# Mutating a minibinder against a calponin-homology domain protein

The target is a calponin-homology (CH) domain-containing protein from Protostomia.

Target sequence: MNAFKQMDKSANPAGAKGAPKMTRSPSAIKQMLLEWTKAMTSEYENVEVTNFSSSWNNGMAFCALIHHFYPDSFDFSKLDPKQRRANFNLAFDKAEELADIAPLLDVEDMVKMKNPDWKCVFTYVQSFYRKLRDHERNKAAPAKLPPTAEQ

Starting binder sequence: SPSAAAREEDEQYIEMAIQTIEILKDDDDDDDDGPESREYQERMAAKRQKLIAELREELEELKRRQ

Co-folded model of the target and the binder:
């Protein structure tokens, strides 16, 4: 005895209806932090952040992120993308020294992996956002938020 | 009491932290292991649990500020 019940469904075009609540899904907050990171590293032409894994595997993105907030703390132009261990050490040490950001990632684990664990990288980058949100160089950050486009 | 803009900024960060905990707990979308060693996977799983605990503690502190 088979009873087929067709479910009503409405096509819901992209962006047609406002969300009931401003609670964001995990992918929305991942994208928010990614856009913040892009904005904070936008002046660094050799740094292209497109994810929380392979974009970070040579340490240059971490160096750029901390350098944006503390541009006099080291000379970014002297960094070599091939010196991965040195780049990770520099970035993690500077983040802890200057911004009190706990070193959540192990340099040796990062050096071994071309695709580091994106959840751990994401969480570490979120510490940058949390610790540096009141920094004067963050207050002009456009990553504030995409609310809704105000159109 | 903080300004409306400061309150909105705190609420945004709290939402990020809550969703980060959910990301760290979720195993289904992150199964592209490649040839990583089992030891690395175990270390990363343990690290994700530690990060969850730290985020929960930070959430409690942020809620006390409200």

All structures and binding outcomes here are computed predictions, not measurements.

## The surface around target Pro26 and Ile29

The first mutant, Gln19Ile in the binder's first helix, is predicted to improve binding. The glutamine lies against target Arg24 and Ile29 and hydrogen bonds to the Arg24 backbone. Isoleucine gives up that bond and rests on target Pro26 and Ile29, while binder Asp28 gains a salt bridge to target Lys119. The proline and isoleucine form a nonpolar patch, which probably suits a branched hydrocarbon better than an amide. This mutant becomes the parent sequence, the basis for further mutations and comparisons.

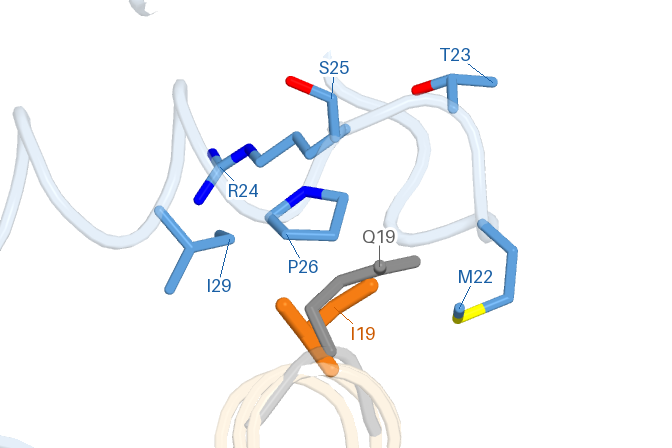
Gln19Ile is shown with the old side chain in gray, the new one in orange, and target residues including Arg24, Pro26 and Ile29 in blue. These views use one predicted model apiece and draw its polar contacts as dashes; the text counts only contacts that most of the models share.

## Beside target Asp117 and Lys119

Combining Leu24Lys with Arg48Pro makes predicted binding far weaker. In the parent sequence, both binder residues touch target Lys119, and Arg48 forms a salt bridge with target Asp117. The mutant cannot be placed reliably, so its contacts are unknown. Lysine may repel target Lys119, and proline cannot form the salt bridge and may distort the binder's second helix.

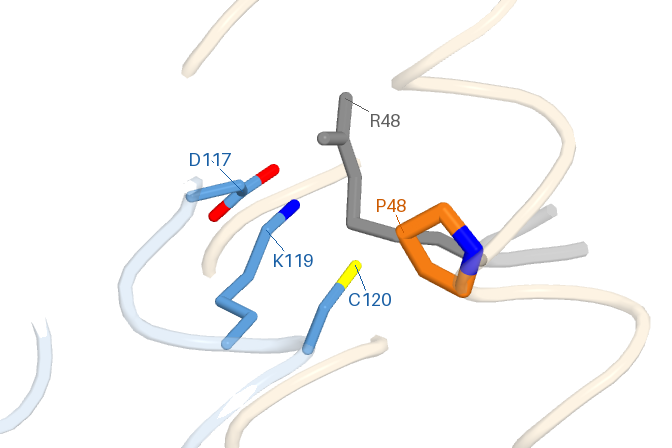
Arg48Pro is shown beside target Asp117, Lys119 and Cys120.

Ile23Thr with Arg48Tyr is computed to be highly unfavorable. Binder Ile23 normally nestles among target Pro26, Trp118, Lys119 and Phe122, a largely nonpolar setting that the smaller, polar threonine would probably fill poorly. Tyrosine also removes the charge facing target Asp117. With no dependable model of this complex, neither explanation is certain, and the parent sequence stays.

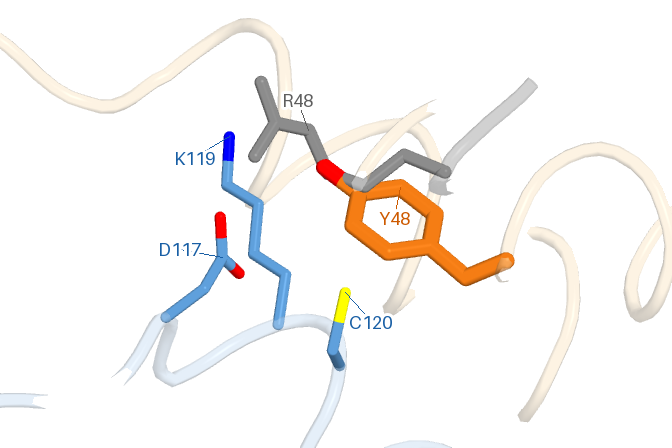
Arg48Tyr appears near target Asp117, Lys119 and Cys120, with the mutant laid onto the earlier design's pose.

## The face bearing target Tyr129 and Arg133

Gln12Phe with Met44Leu is predicted to improve binding greatly. In the first helix, binder Gln12 hydrogen bonds to target Arg133, whereas phenylalanine reaches target Met22, Ile29, Met32 and Tyr129. In the second helix, Leu44 keeps the methionine's contact with target Asp109's partner in that contact, Asp117, but no longer touches Asp109 itself. Binder Glu9 also gains a salt bridge to target Arg137. Covering a hydrophobic patch with an aromatic ring is a plausible source of the gain, though neither mutation is tested alone. Both enter the parent sequence.

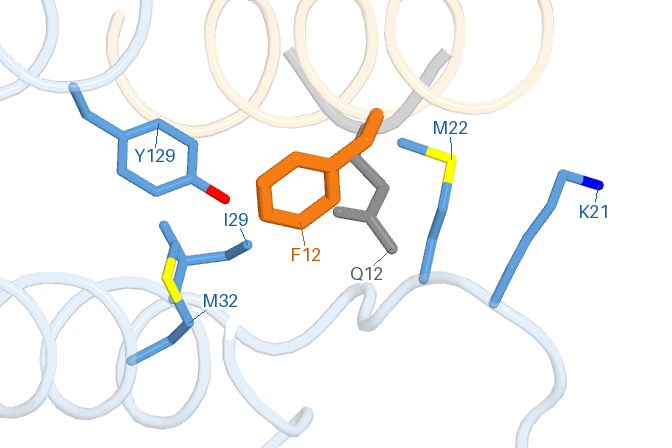
Gln12Phe is shown among target Met22, Ile29, Met32 and Tyr129, with the old binder laid onto the new pose.

Tyr13Asp with Leu62Ala leaves predicted binding about the same. Binder Tyr13 leans on target Tyr129 and Arg130; aspartate keeps the Arg130 contact and pairs with target Arg133. Losses nearby may offset that salt bridge, since binder Phe12 leaves target Ile29 and binder Met16 leaves target Tyr129. Position 62 has no lasting target contact with either side chain. Neither mutation is kept.

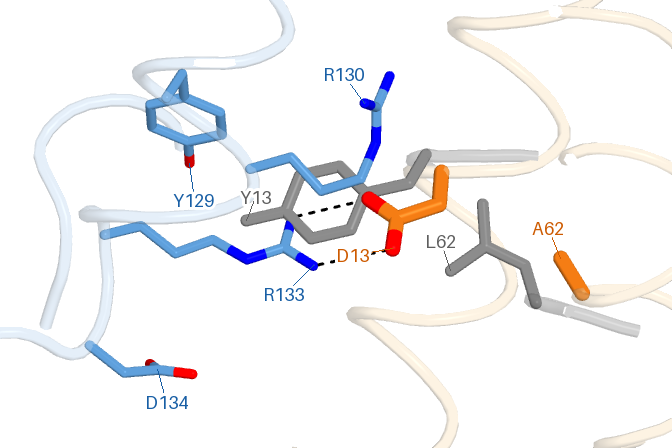
The Tyr13Asp and Leu62Ala mutant is shown with target Tyr129, Arg130, Arg133 and Asp134.

Tyr13Asn alone is predicted to impair binding. Asparagine only grazes target Arg130 and Arg133, and binder Glu9 loses its salt bridge to target Arg137. The neutral amide seems to surrender the ring's packing without the charge pairing that aspartate offers in return, so the parent sequence is retained.

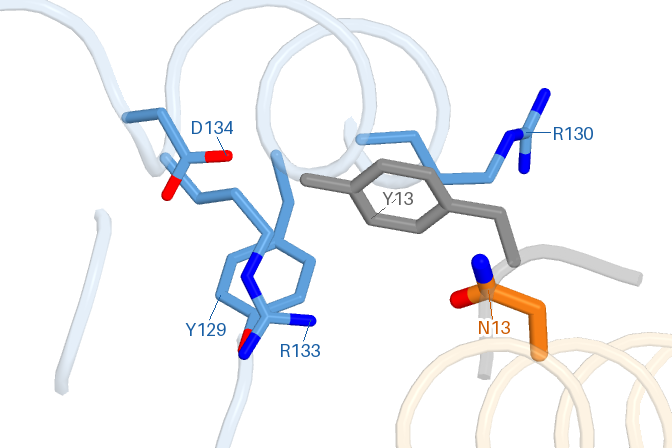
Tyr13Asn is shown near target Tyr129, Arg130 and Arg133.

When Tyr13Asp comes with Glu54Tyr, predicted binding is stronger. Binder Asp13 again touches target Arg130 and pairs with Arg133. In the second helix, Glu54 touches only target Leu104, while tyrosine covers both Ala102 and Leu104, and the binder shifts on the target. A ring plausibly suits these nonpolar residues better than a carboxylate does. The earlier neutral result with Asp13 hints that Tyr54 matters, but does not isolate it. Both mutations are carried forward.

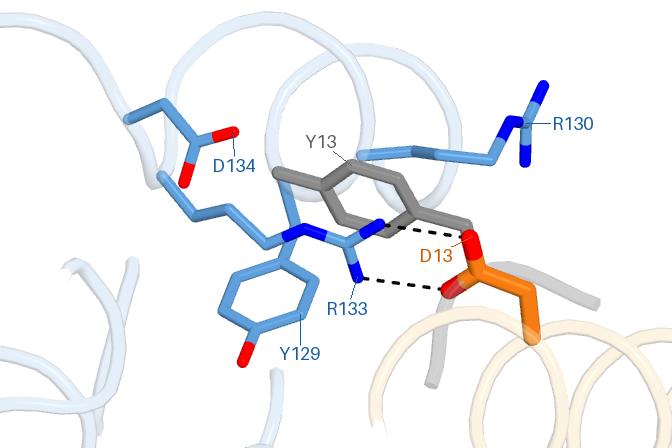
Tyr13Asp is shown alongside target Tyr129, Arg130, Arg133 and Asp134.

## Along the binder's helices and connecting loop

Arg48Tyr with Lys50Gly is computed to be strongly unfavorable. Binder Arg48 pairs with target Asp117, although it lies close to the like charge of target Lys119. Tyrosine hydrogen bonds to both and also touches target Cys120, but the salt bridge is gone, the binder shifts, and its Phe12 loses target Tyr129. Position 50 holds no persistent target contact before or after, so any cost from glycine may come from loosening the second helix. The pair is discarded.

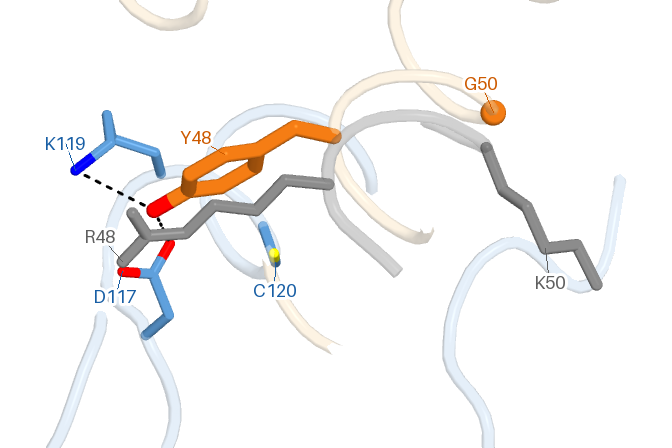
The Arg48Tyr and Lys50Gly mutant is shown with target Asp117, Lys119 and Cys120, with the old binder laid onto the new pose.

Ala6Glu with Ala17Met is computed to be neutral. Neither alanine, both in the binder's first helix, steadily engages the target. Glu6 remains free, while Met17 reaches target Arg130, and binder Met16 adds contacts with target Tyr129 and Arg130. Extra contact evidently need not strengthen predicted binding, and the parent sequence stands.

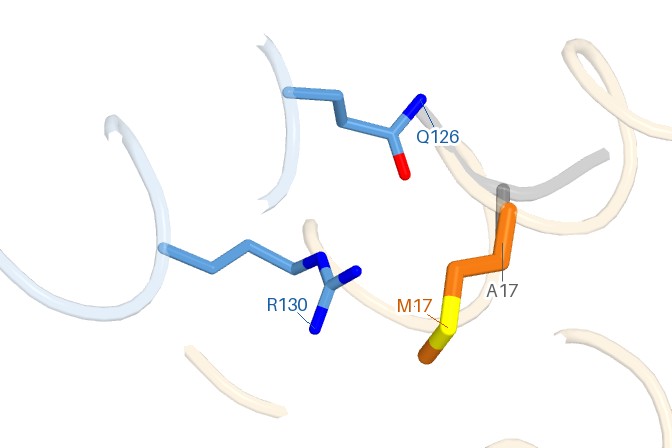
Ala17Met is shown next to target Gln126 and Arg130.

With Met16Ile, predicted binding is essentially unchanged. Both side chains lie against target Ile29 and Gln126, suggesting that either hydrophobic shape can fill this spot on the binder's first helix. Methionine stays.

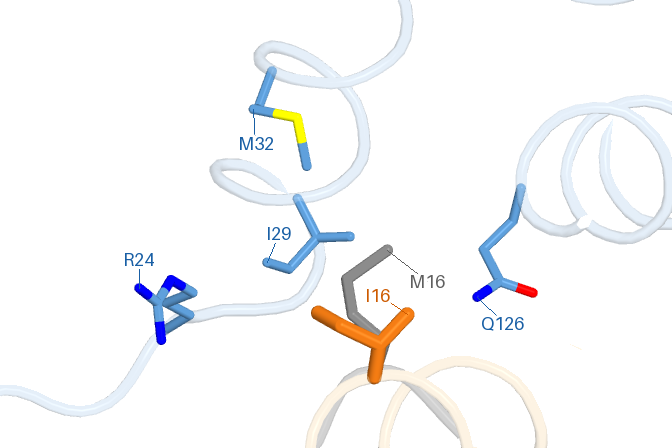
Met16Ile is shown with target Arg24, Ile29, Met32 and Gln126.

Ala4Pro has no clear effect on predicted binding. Neither residue makes a sustained target contact, and proline is often tolerated at the start of a helix, where its missing backbone hydrogen matters less. It is not adopted.

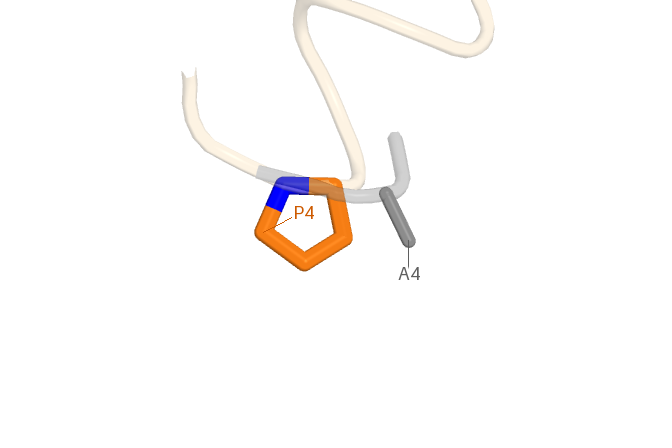
Ala4Pro is shown with no target residue close enough to draw.

Arg48Tyr by itself is predicted to impair binding. Tyrosine again trades the salt bridge to target Asp117 for hydrogen bonds to Asp117 and Lys119 and packing that extends to Cys120. The binder shifts, gaining salt bridges elsewhere but losing the contact between its Phe12 and target Tyr129. Arginine, which is retained, may help hold the binder in place through its charge. The penalty is smaller than with Lys50Gly included, suggesting that glycine adds a cost there.

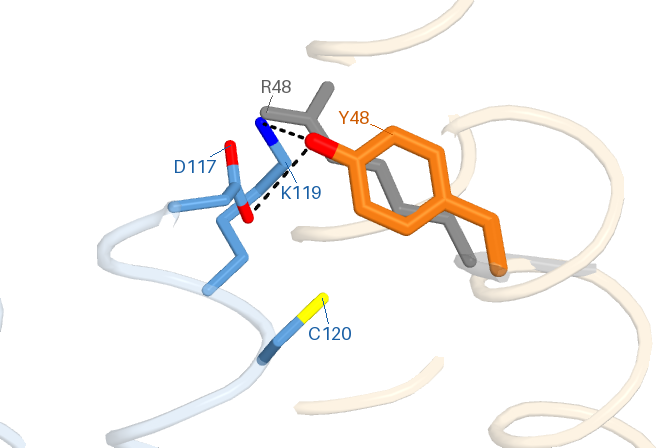
Arg48Tyr is shown facing target Asp117, Lys119 and Cys120.

Met16Ile with Asp30Ser is predicted neither to improve nor to impair binding. Isoleucine preserves the contacts with target Ile29 and Gln126. In the binder's loop, Asp30 pairs with target Lys119 but sits near the negative target Asp117. Serine removes both the attraction and the repulsion, which may cancel. Neither mutation is carried forward.

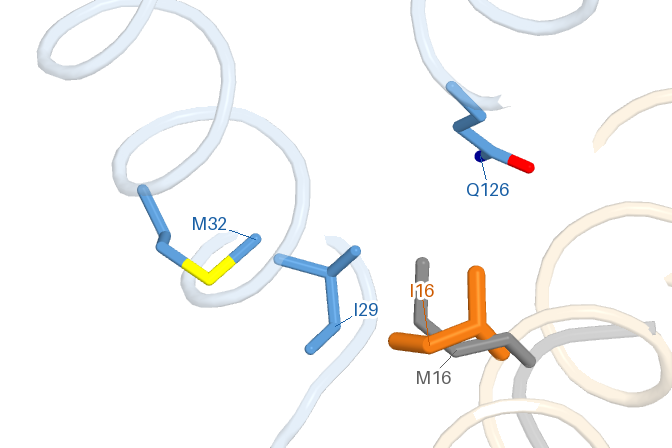
Met16Ile is shown beside target Ile29, Met32 and Gln126.

For Ile19Ala with Arg48Tyr, predicted binding is much weaker. Binder Ile19 rests on target Arg24, Pro26 and Ile29, and alanine maintains none of these contacts. Tyr48 hydrogen bonds to target Asp117 in place of the salt bridge, and the binder docks differently. The loss exceeds that from Arg48Tyr alone, consistent with a need for nonpolar bulk at position 19. The mutant is set aside.

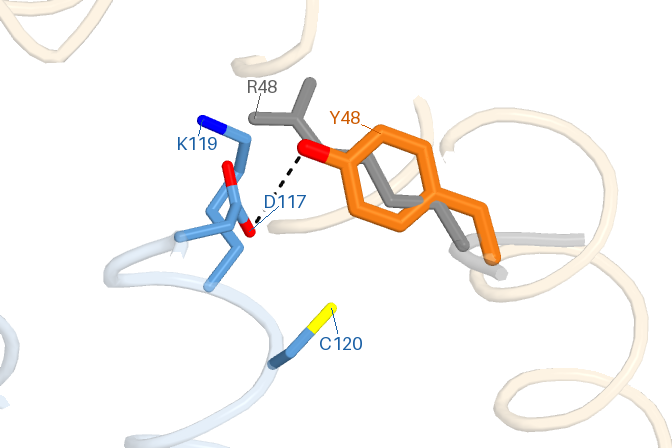
Arg48Tyr is shown with target Asp117, Lys119 and Cys120.

Pairing Met16Ile with Glu57Arg yields about the same predicted binding. Binder Ile16 again touches target Ile29 and Gln126, and position 57 in the second helix has no stable target contact with either charge. The binder shifts and its Asp29 gains a hydrogen bond to target Trp118, without evident benefit. The parent sequence remains.

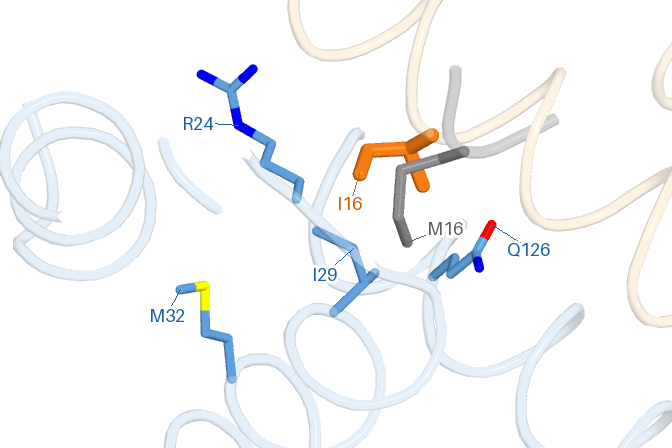
Met16Ile is shown among target Arg24, Ile29, Met32 and Gln126.

Ala6Glu alone is computed to be neutral. Binder position 6 again has no steady partner. Elsewhere, binder Glu58 gains a salt bridge to target Arg130, while binder Ile19 loses touch with target Arg24. The mutation is not kept.

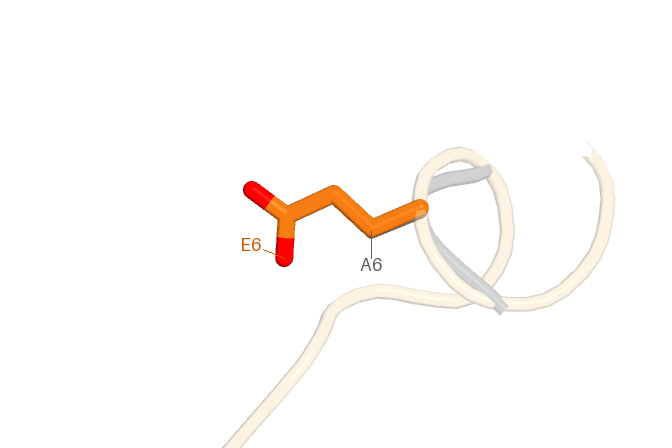
Ala6Glu is shown with the old binder laid onto the new pose and no target residue near enough to draw.

## The whole interface

The best design overall carries Gln12Phe, Tyr13Asp, Gln19Ile, Met44Leu and Glu54Tyr. Its predicted binding is far stronger than that of the starting binder, and its interface is modelled with confidence.

Final binder sequence: SPSAAAREEDEFDIEMAIITIEILKDDDDDDDDGPESREYQERLAAKRQKLIAYLREELEELKRRQ

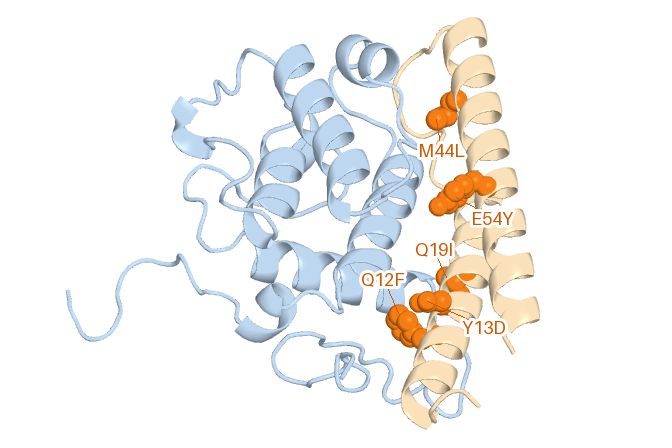
The final complex is shown with the target in pale blue, the binder in pale orange, and side chains that differ from the start as orange spheres.

The predictions favor a hydrophobic face on the binder's first helix: Phe12 against target Met32 and Tyr129, methionine or isoleucine at 16 against target Ile29, Ile19 on target Pro26 and Ile29, and Ile23 beside target Trp118 and Phe122. On the second helix, Leu51 and Tyr54 cover target Leu104, and Leu44 touches target Asp117. Support for Phe12, Asp13, Leu44 and Tyr54 comes only from paired mutations, and Leu51 is never varied.

Around this face, the predictions favor complementary charges, notably binder Arg48 opposite target Asp117. Binder position 13 accepts an aspartate that pairs with target Arg133 or a tyrosine that lies on target Tyr129 and Arg130. The predictions disfavor asparagine at 13 and tyrosine at 48, as well as the combinations containing alanine at 19, threonine at 23, lysine at 24, or proline or glycine within the second helix. The mutations tried at binder positions 4, 6, 57 and 62, which lack steady target contacts, offer no predicted gain.